Interviewer: The target is cysteine desulfuration protein SufE from Crateriforma: MIDEIVQDIEDCDDPREQFELLIELGDQAESLDDKWKIENFRVQGCTSNVWLVALPDDSSPSGLKFLADSDAHLVRGLVTLVLYLVKDKTAAEIAEYDFESKFDQLGLARHLSSARSNGLKSMADRVRQLSQMPAE

The starting nanobody, numbered sequentially along its chain, is: QVQLQESGGGLVQAGGSLRLSCAASGSISSIKVMGWYRQAPGKQRELVAAIPTYGPNIYANSVKGRFTISRDNAANTVYLQMNSLKPEDTAVYYCNVAIPGGVYFAYEYWGQGTQVTVSS

Folding the sequences together gives this model.
């Protein structure tokens, strides 16, 4: 289901259809429990609310489980996409992953507002930063 | 490390009440949120109620008006007062504690669970 939607996003060249697919992607994501929707986990600088939480997870290749959500449908799709891109990667692989090239390949910088594009880059950078912290 | 010790579950008739308790010990000075989850057979674990150190208490819609979460900061204990219980409230109830480990990073701890059974 999610794999298929991401493949459709990658194959899509119409911006309106791509946004609908991103919203569908966000709708397939499990909702973040409201206990995490506190200021400590709110991503700053976004026009909509975005929350990001990293938890230790020994079963994950990176050693982390990332949780995210947003109260804006398109943004929830974007954060879900970021998490999908790292879900099977080790910390070393995430550190080397070229998110910017992938976002350019998908056309997101051209199709998103400046604020949405900057927010997406900020989310990706925070995921990379968190993946490099020691699990203790 | 945080240890959680739950108590207060049991069997009760519909319309009755139970009070769950969970005492936290160990490295507890930075606890940001305490709460209760439940899991009924064949269902996913769901948030029932949470009490952040700052901000309003959080309740699932299915329990609003019937359940009340509270905490005793001196005892580092969270309580769930469950009134007007229904058979649909039957589940294992788990205590949960979240401690921030940095910006966006958190540690989560779980109790072993206590059974609540509401007979019709």
């Amino acid at each position: 289901m999610i794999d298929e939607i991401v493949q459709d996003i990658e194959d899509c060249d119409d911006p309106r259809e791509q946004f609908e697919l991103l919203i569908e992607l966000g709708d397939q994501a499990e909702s973040l429990d409201d206990k995490w929707k506190i200021e400590n986990f709110r991503v700053q600088g976004c026009t909509s609310n975005v929350w990001l939480v990293a938890l230790p997870d020994d079963s994950s290749p990176s050693g982390l489980k990332f949780l995210a959500d947003s109260d804006a449908h398109l943004v929830r799709g974007l954060v879900t996409l970021v998490l999908y891109l790292v879900k099977d990667k080790t910390a070393a692989e995430i550190a080397e992953y070229d998110f910017e090239s992938k976002f350019d390949q998908l056309g997101l910088a051209r199709h998103l507002s400046s604020a949405r594009s900057n927010g997406l880059k900020s989310m990706a950078d925070r995921v990379r930063q968190l993946s490099q912290m020691p699990a203790e | 490390q945080v240890q959680l010790q739950e108590s207060g579950g049991g069997l009760v008739q519909a319309g009755g009440s139970l009070r769950l308790s969970c005492a936290a010990s160990g490295s507890i000075s930075s606890i940001k949120v305490m709460g209760w989850y439940r899991q009924a057979p064949g269902k996913q674990r769901e948030l029932v109620a949470a009490i952040p150190t700052y901000g309003p208490n959080i309740y699932a819609n299915s329990v609003k008006g019937r359940f009340t979460i509270s905490r005793d900061n001196a005892a580092n204990t969270v309580y769930l007062q469950m009134n007007s219980l229904k058979p649909e409230d039957t589940a294992v109830y788990y205590c949960n504690v979240a401690i921030p480990g940095g910006v966006y990073f958190a540690y989560e701890y779980w109790g072993q669970g206590t059974q609540v059974t509401v007979s019709s």

All structures and binding effects here are computed predictions, not measurements.

Tell me whether the binder's Asn96Trp+Ala106Met mutant is predicted to gain or lose affinity.

Designer: It loses a great deal of predicted affinity, so the starting design remains the current lead. In CDR3, Asn96 hydrogen-bonds to target Lys35, while Ala106 nestles against target Trp36 and Phe41 and pairs backbones with Ala54. The mutant finds no reliable placement. Crowding is plausible, but neither mutation can be singled out.

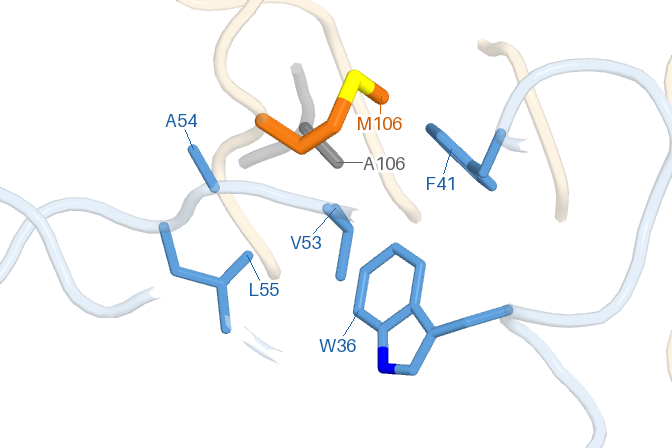
Ala106Met near target Trp36, Phe41 and Ala54, with the old side chain gray, the new one orange and target residues blue. Dashes in these pictures mark polar contacts in a single prediction; the description keeps to bonds found in a majority of the models.

Interviewer: Characterise the predicted binding outcome of Phe105Leu.

Designer: Improved binding in the model, and this becomes the lead. The CDR3 phenylalanine lies against target Ala54, Pro56 and Leu64. Leucine keeps only Ala54, while binder Lys32 now reaches target Asn40. Reduced contact doesn't explain a gain, though a smaller hydrophobic group may let the loop settle more comfortably.

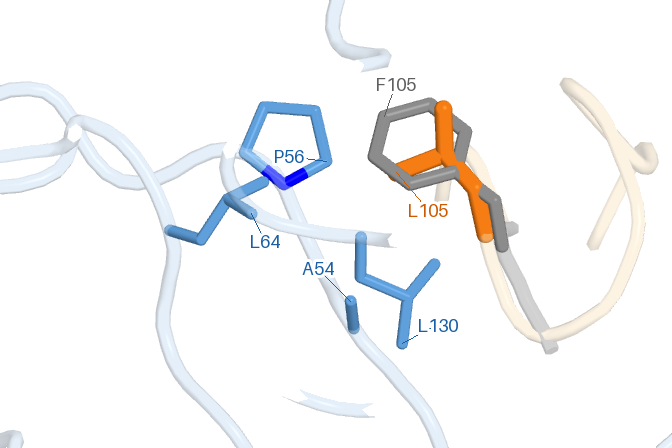
Phe105Leu beside target Ala54, Pro56, Leu64 and Leu130.

Interviewer: Does Lys32Ile show enhanced predicted affinity over the current lead?

Designer: Yes, enhanced in the prediction, and it is carried forward. This CDR1 position trades target Asn40 for Phe41, whose ring probably suits a hydrocarbon better than a charged side chain. Binder Pro52 also meets target Ile38, although binder Leu47 leaves target Asp33 and binder Tyr104 leaves target Leu52.

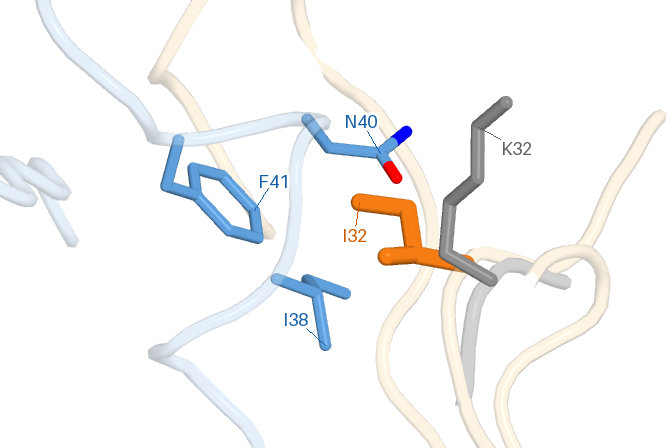
Lys32Ile beside target Ile38, Asn40 and Phe41.

Interviewer: Assess whether Tyr104Gly damages modelled binding.

Designer: It does; modelled binding suffers badly, and the lead stands. This CDR3 tyrosine contacts the target's Asn40 to Val43 stretch, Arg126 and Leu130, and hydrogen-bonds to the backbones of Arg42 and Ala54. With glycine the nanobody docks differently, pairing backbones with target Lys35 instead. In this sequence, the ring seems to help hold the loop in place.

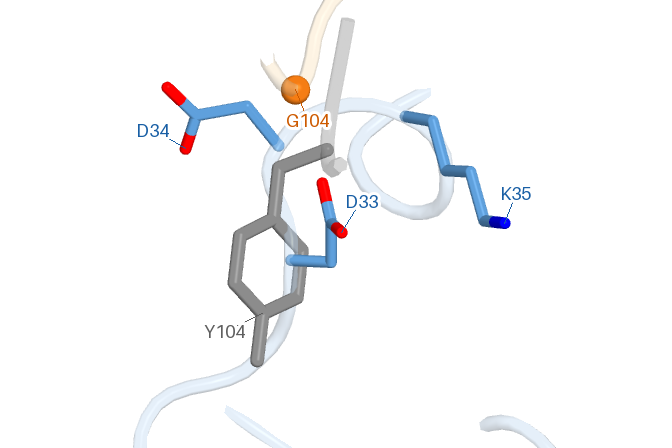
Tyr104Gly with the designs superimposed, showing target Asp33, Asp34 and Lys35.

Interviewer: Does Ile32Thr+Glu108Met sacrifice predicted binding strength?

Designer: Yes, much of the predicted strength goes, so neither mutation is kept. Ile32 rests on target Phe41, and Glu108 in CDR3 forms a salt bridge with target Lys35 while touching Trp36. Threonine is more polar and methionine cannot pair charges, so either could explain why no dependable binding arrangement emerges.

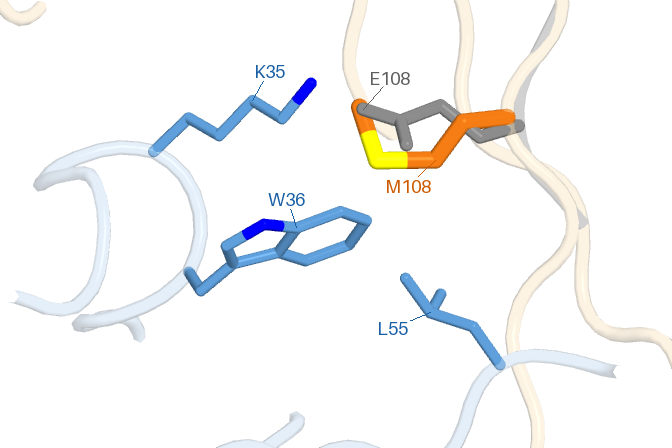
Glu108Met laid onto the lead's pose, near target Lys35, Trp36 and Leu55.

Interviewer: Tell me whether Pro100Glu+Val103Pro is expected to gain or lose affinity.

Designer: It gains predicted affinity and takes over as lead. Both sites are in CDR3. Position 100 has no lasting target contact before or after. Valine at 103 grazes target Arg126, Leu130 and Met133, and proline only the last two. Meanwhile, binder Tyr104 regains target Leu52 and binder Tyr107 meets target Glu136. Proline may stiffen the loop helpfully, but the mutations' contributions can't be separated.

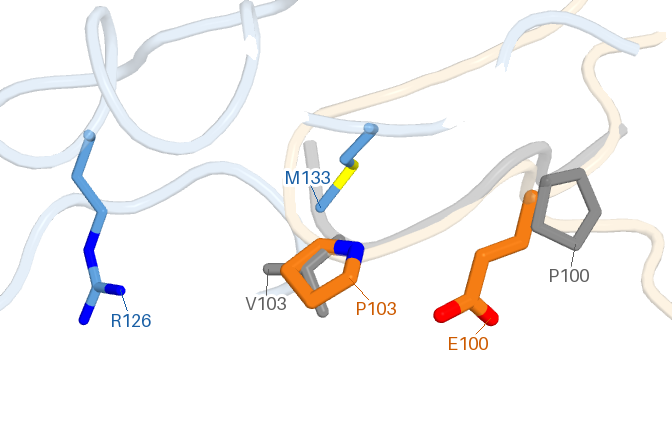
Val103Pro and Pro100Glu, with target Arg126 and Met133.

Interviewer: Characterise the modelled outcome of Val33Ile.

Designer: Essentially unchanged binding is predicted, so valine stays. The longer CDR1 side chain keeps target Lys35 and adds Trp36 and Ile38. Binder Leu47 and Ile58 pick up target Asp33 and Lys35 respectively, but binder Ile32 loses target Asn40 and binder Tyr107 loses target Glu136. The gains and losses may cancel.

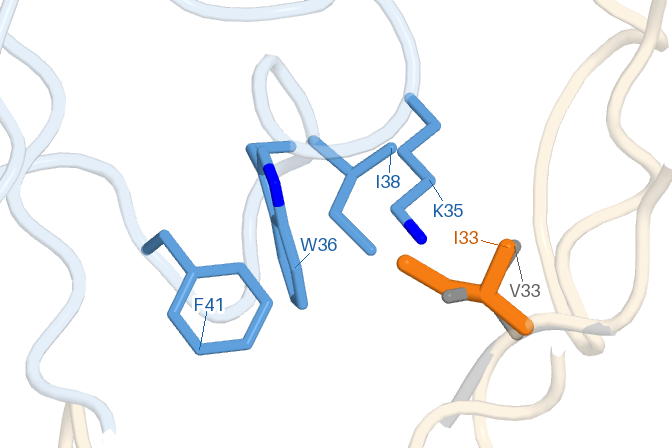
Val33Ile beside target Lys35, Trp36, Ile38 and Phe41.

Interviewer: Does Leu105Trp show enhanced computed affinity over the current lead?

Designer: No, computed affinity is greatly diminished, and leucine is retained. It sits against target Ala54 and Met133, whereas tryptophan only brushes target Lys35 as the nanobody shifts. Neighbouring binder Tyr104 also loses its hold on target Arg42 and Val43. The double ring is probably too bulky here.

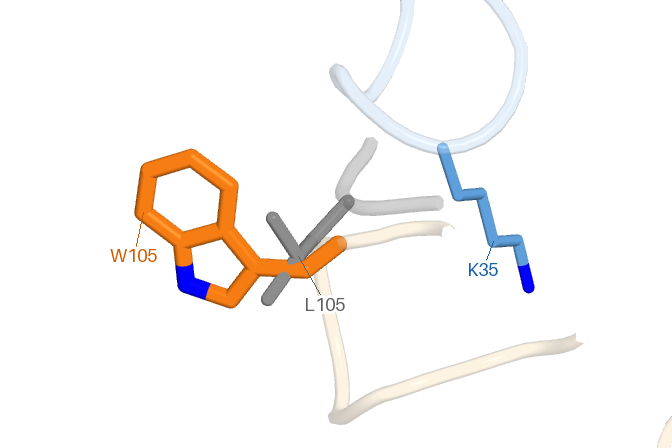
Leu105Trp with the designs superimposed, showing target Lys35.

Interviewer: Assess whether Tyr104Ile damages predicted binding.

Designer: It does; predicted binding suffers, and the lead is unchanged. Isoleucine keeps target Phe41, Leu52 and Leu130, plus the backbone pairing with Ala54. It gives up contact with target Arg42, Val43 and Arg126 and the hydrogen bonds to Arg42's backbone and Gln44, and the binder slips. A branched hydrocarbon seems an imperfect fit for this partly polar site.

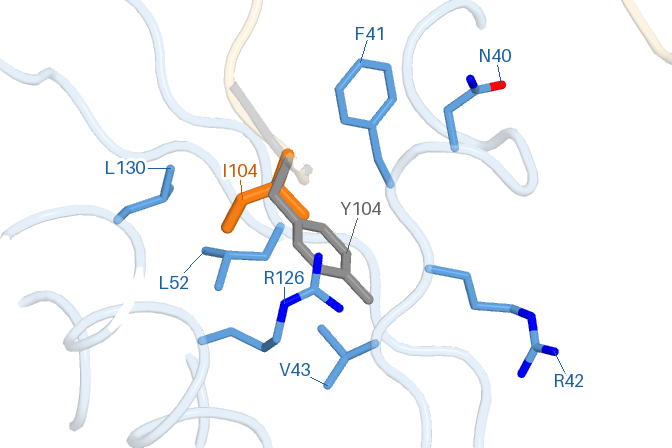
Tyr104Ile among target Phe41, Arg42, Val43, Leu52, Arg126 and Leu130.

Interviewer: Does Ile58Ser+Tyr104Gly sacrifice modelled binding strength?

Designer: No, modelled strength is about preserved, though the lead isn't replaced. In CDR2, Ile58 leans on target Asp34, while serine only skims Asp34 and Lys35. Glycine keeps just the backbone pairing with target Ala54. Binder Glu100 gains a hydrogen bond to target Asn40, which binder Ile32 releases, and binder Leu47 meets target Asp33. So the ring isn't always required. The lead has acquired Glu100 and Pro103 since glycine was last tried, which may matter, as may the serine.

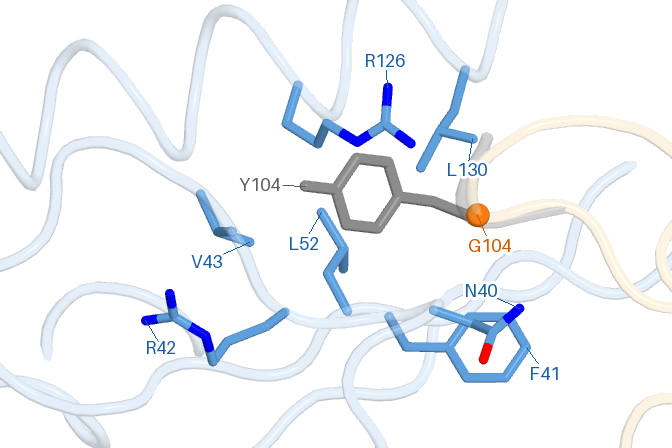
Tyr104Gly among target Asn40, Phe41, Arg42, Val43 and Leu130.

Interviewer: Tell me whether Tyr107Phe gains or loses computed affinity.

Designer: It loses computed affinity heavily and is dropped. This CDR3 tyrosine lies against target Pro56 and Glu136. Phenylalanine keeps no lasting contact, and the nanobody binds in another arrangement. Only a hydroxyl is removed, so polarity may matter, but the lead shows no hydrogen bond there to explain so large an effect.

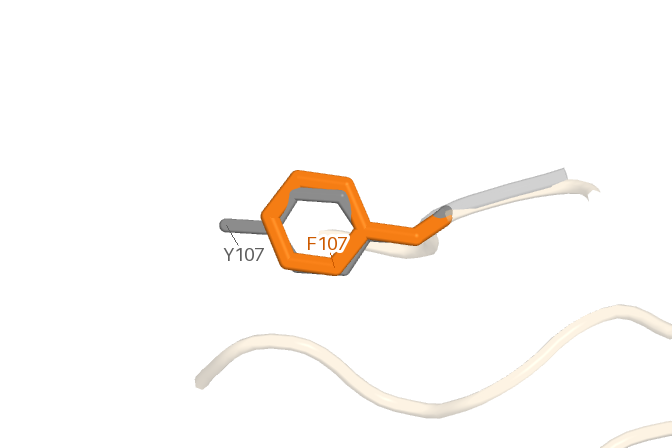
Tyr107Phe with the designs superimposed and no target residue near enough to draw.

Interviewer: Characterise the expected binding outcome of Tyr104Glu.

Designer: Severely impaired binding is expected, so tyrosine stays. The binder leaves the site around target Phe41, Leu52 and Leu130 and docks differently. Glutamate pairs backbones with target Lys35 and ends up near the like charge of target Asp33. The original site probably disfavors a buried charge, despite its arginines.

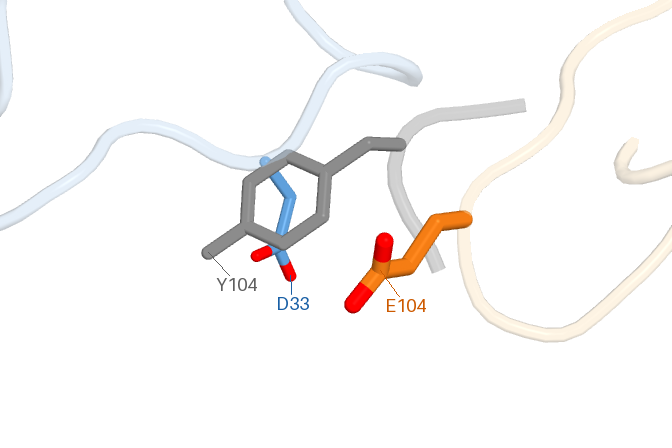
Tyr104Glu with the designs superimposed, showing target Asp33.

Interviewer: Does Tyr54Ser+Tyr104Gly show enhanced predicted affinity over the current lead?

Designer: No, predicted affinity is comparable, and the lead holds. Binder position 54, in CDR2, makes no sustained contact with either side chain. Gly104 again retains only the backbone pairing with target Ala54. Binder Glu100 hydrogen-bonds to target Asn40, which binder Ile32 leaves, and binder Pro103's backbone bonds to target Arg126. These links may offset the missing ring.

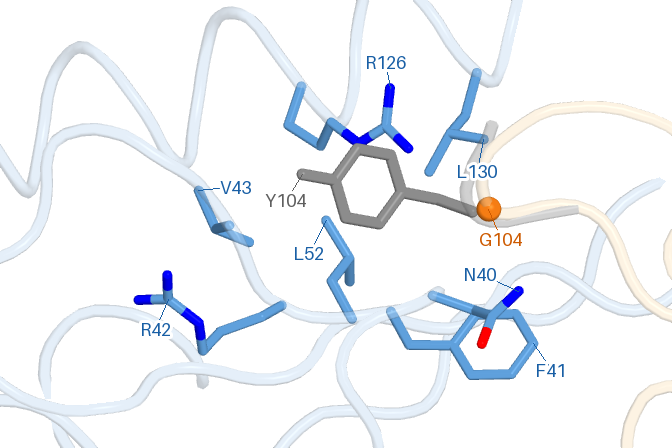
Tyr104Gly with target Phe41, Arg42, Leu52 and Arg126.

Interviewer: Assess whether Val33Ile+Gly102Arg damages computed binding.

Designer: It doesn't; computed binding is stable, but neither mutation is adopted. Ile33 again adds target Trp36 and Ile38 to Lys35. In CDR3, arginine reaches target Met133 where glycine had no regular partner. Binder Glu100 engages target Asn40 and Phe41, and binder Leu105 meets target Leu55. However, binder Ile32 loses target Asn40, and binder Tyr104 loses target Phe41 and its bond to Arg42. Contact seems redistributed with no net benefit.

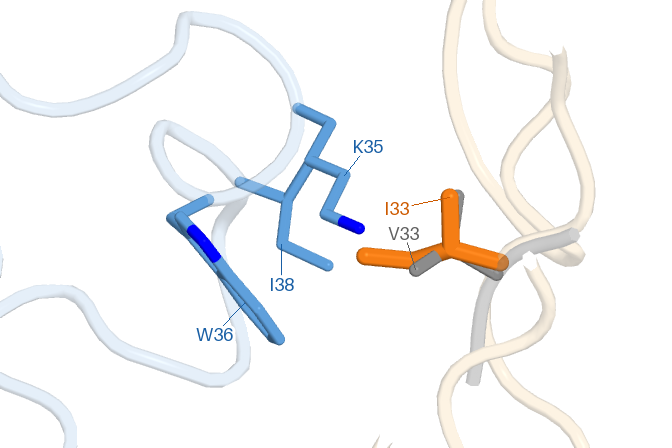
Val33Ile beside target Lys35, Trp36 and Ile38.

Interviewer: Does Ile28Thr+Val33Ile sacrifice predicted binding strength?

Designer: Yes, predicted strength falls sharply, and the lead remains. Position 28, in CDR1, has no persistent contact either way. The nanobody shifts, moving position 33 from target Lys35 to Asn40, while binder Ile32, Tyr104 and Tyr107 lose target Asn40, Leu52 and Glu136 respectively. Val33Ile alone is neutral, so suspicion falls on Ile28Thr or the combination, perhaps through altered loop shape.

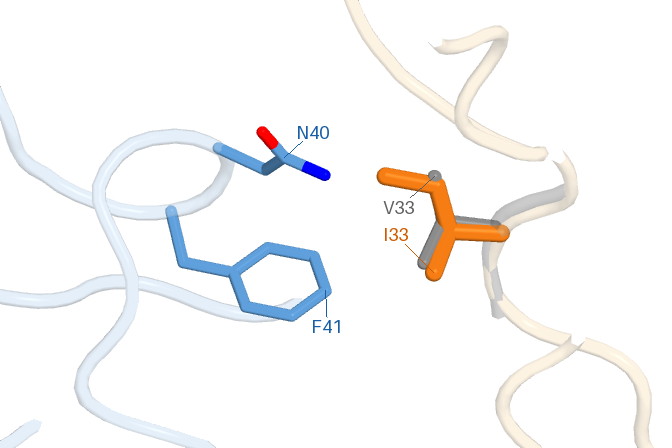
Val33Ile with the designs superimposed, showing target Asn40 and Phe41.

Interviewer: Tell me whether Leu105Tyr is predicted to gain or lose affinity.

Designer: It loses much of its predicted affinity, so leucine stays. The contacts with target Ala54 and Met133 vanish, and in a different binding arrangement tyrosine merely grazes target Asp34 and Lys35. Together with phenylalanine and tryptophan, this suggests that the position prefers a compact aliphatic side chain to an aromatic one.

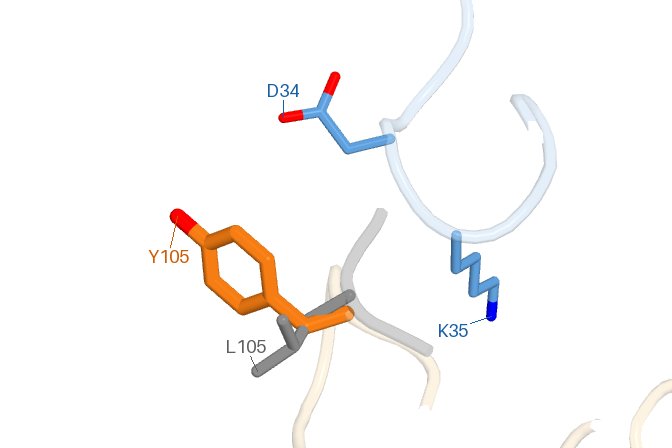
Leu105Tyr with the designs superimposed, showing target Asp34 and Lys35.

Interviewer: Characterise the computed outcome of Ala106Val.

Designer: Strongly impaired binding in the model, so alanine is kept. Its methyl fits against target Trp36 and Phe41 while its backbone pairs with Ala54. Valine loses all of that, landing on target Lys35 and Ile38 as the nanobody docks another way. There is probably little spare room here, which would also fit the earlier mutant containing Ala106Met.

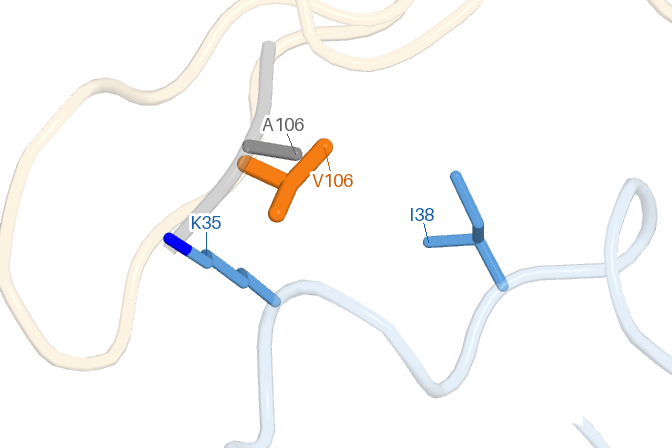
Ala106Val with the designs superimposed, showing target Lys35 and Ile38.

Interviewer: Does Val33Ile+Tyr104Gly show enhanced modelled affinity over the current lead?

Designer: No, modelled affinity is comparable, and the lead stays. Ile33 extends from target Lys35 to Trp36 and Ile38, while Gly104 sheds tyrosine's side-chain contacts but stays paired with target Ala54. Binder Ile58 gains target Lys35, and binder Ile32 loses target Asn40. Glycine is tolerated with different partner mutations, hinting that this lead itself relies less on the ring. The contacts don't explain why isoleucine at 104 fares worse than glycine.

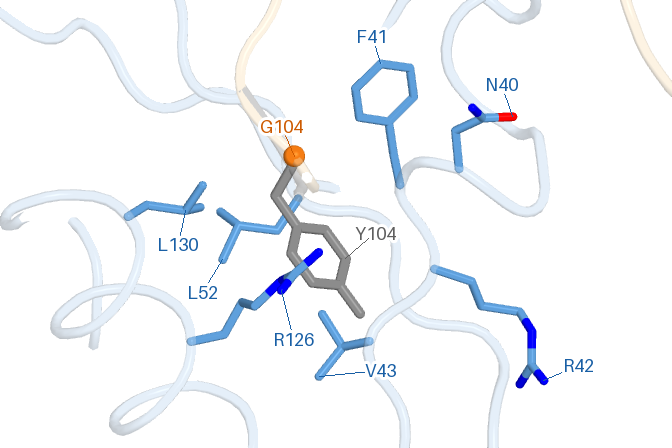
Tyr104Gly with target Phe41, Val43, Leu52, Arg126 and Leu130.

Interviewer: Which design comes out best overall?

Designer: The one carrying Lys32Ile+Pro100Glu+Val103Pro+Phe105Leu. It is predicted to bind far better than the start, with a confidently modelled interface. Its sequence is: QVQLQESGGGLVQAGGSLRLSCAASGSISSIIVMGWYRQAPGKQRELVAAIPTYGPNIYANSVKGRFTISRDNAANTVYLQMNSLKPEDTAVYYCNVAIEGGPYLAYEYWGQGTQVTVSS

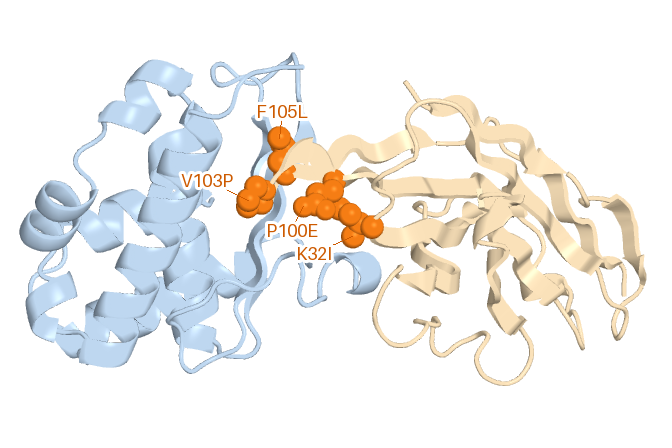
The whole final complex, with the target pale blue, the binder pale orange and side chains that differ from the start as orange spheres.

Interviewer: What does this target want from a binder?

Designer: The predictions favor a CDR3 that pairs its backbone with target Ala54 through binder positions 104 and 106. They favor tiny alanine at 106 against target Trp36 and Phe41, leucine at 105 against target Ala54 and Met133, and tyrosine at 107 against target Pro56 and Glu136. Tyrosine at 104 suits the mixed hydrophobic and polar site between target Phe41, Arg42, Gln44 and Leu130, although glycine can match it in some sequences.

They also favor hydrophobic Ile32 on target Phe41, and Glu100 with Pro103 as a pair. The best model surrounds target Lys35 with hydrogen bonds from binder Tyr37 and Asn96 and a salt bridge from binder Glu108, though none is tested alone.

On these predictions, avoid aromatics at binder position 105, extra bulk at 106, glutamate or isoleucine at 104, and removing the hydroxyl at 107. Added contact, as with Val33Ile, does not by itself bring a predicted gain.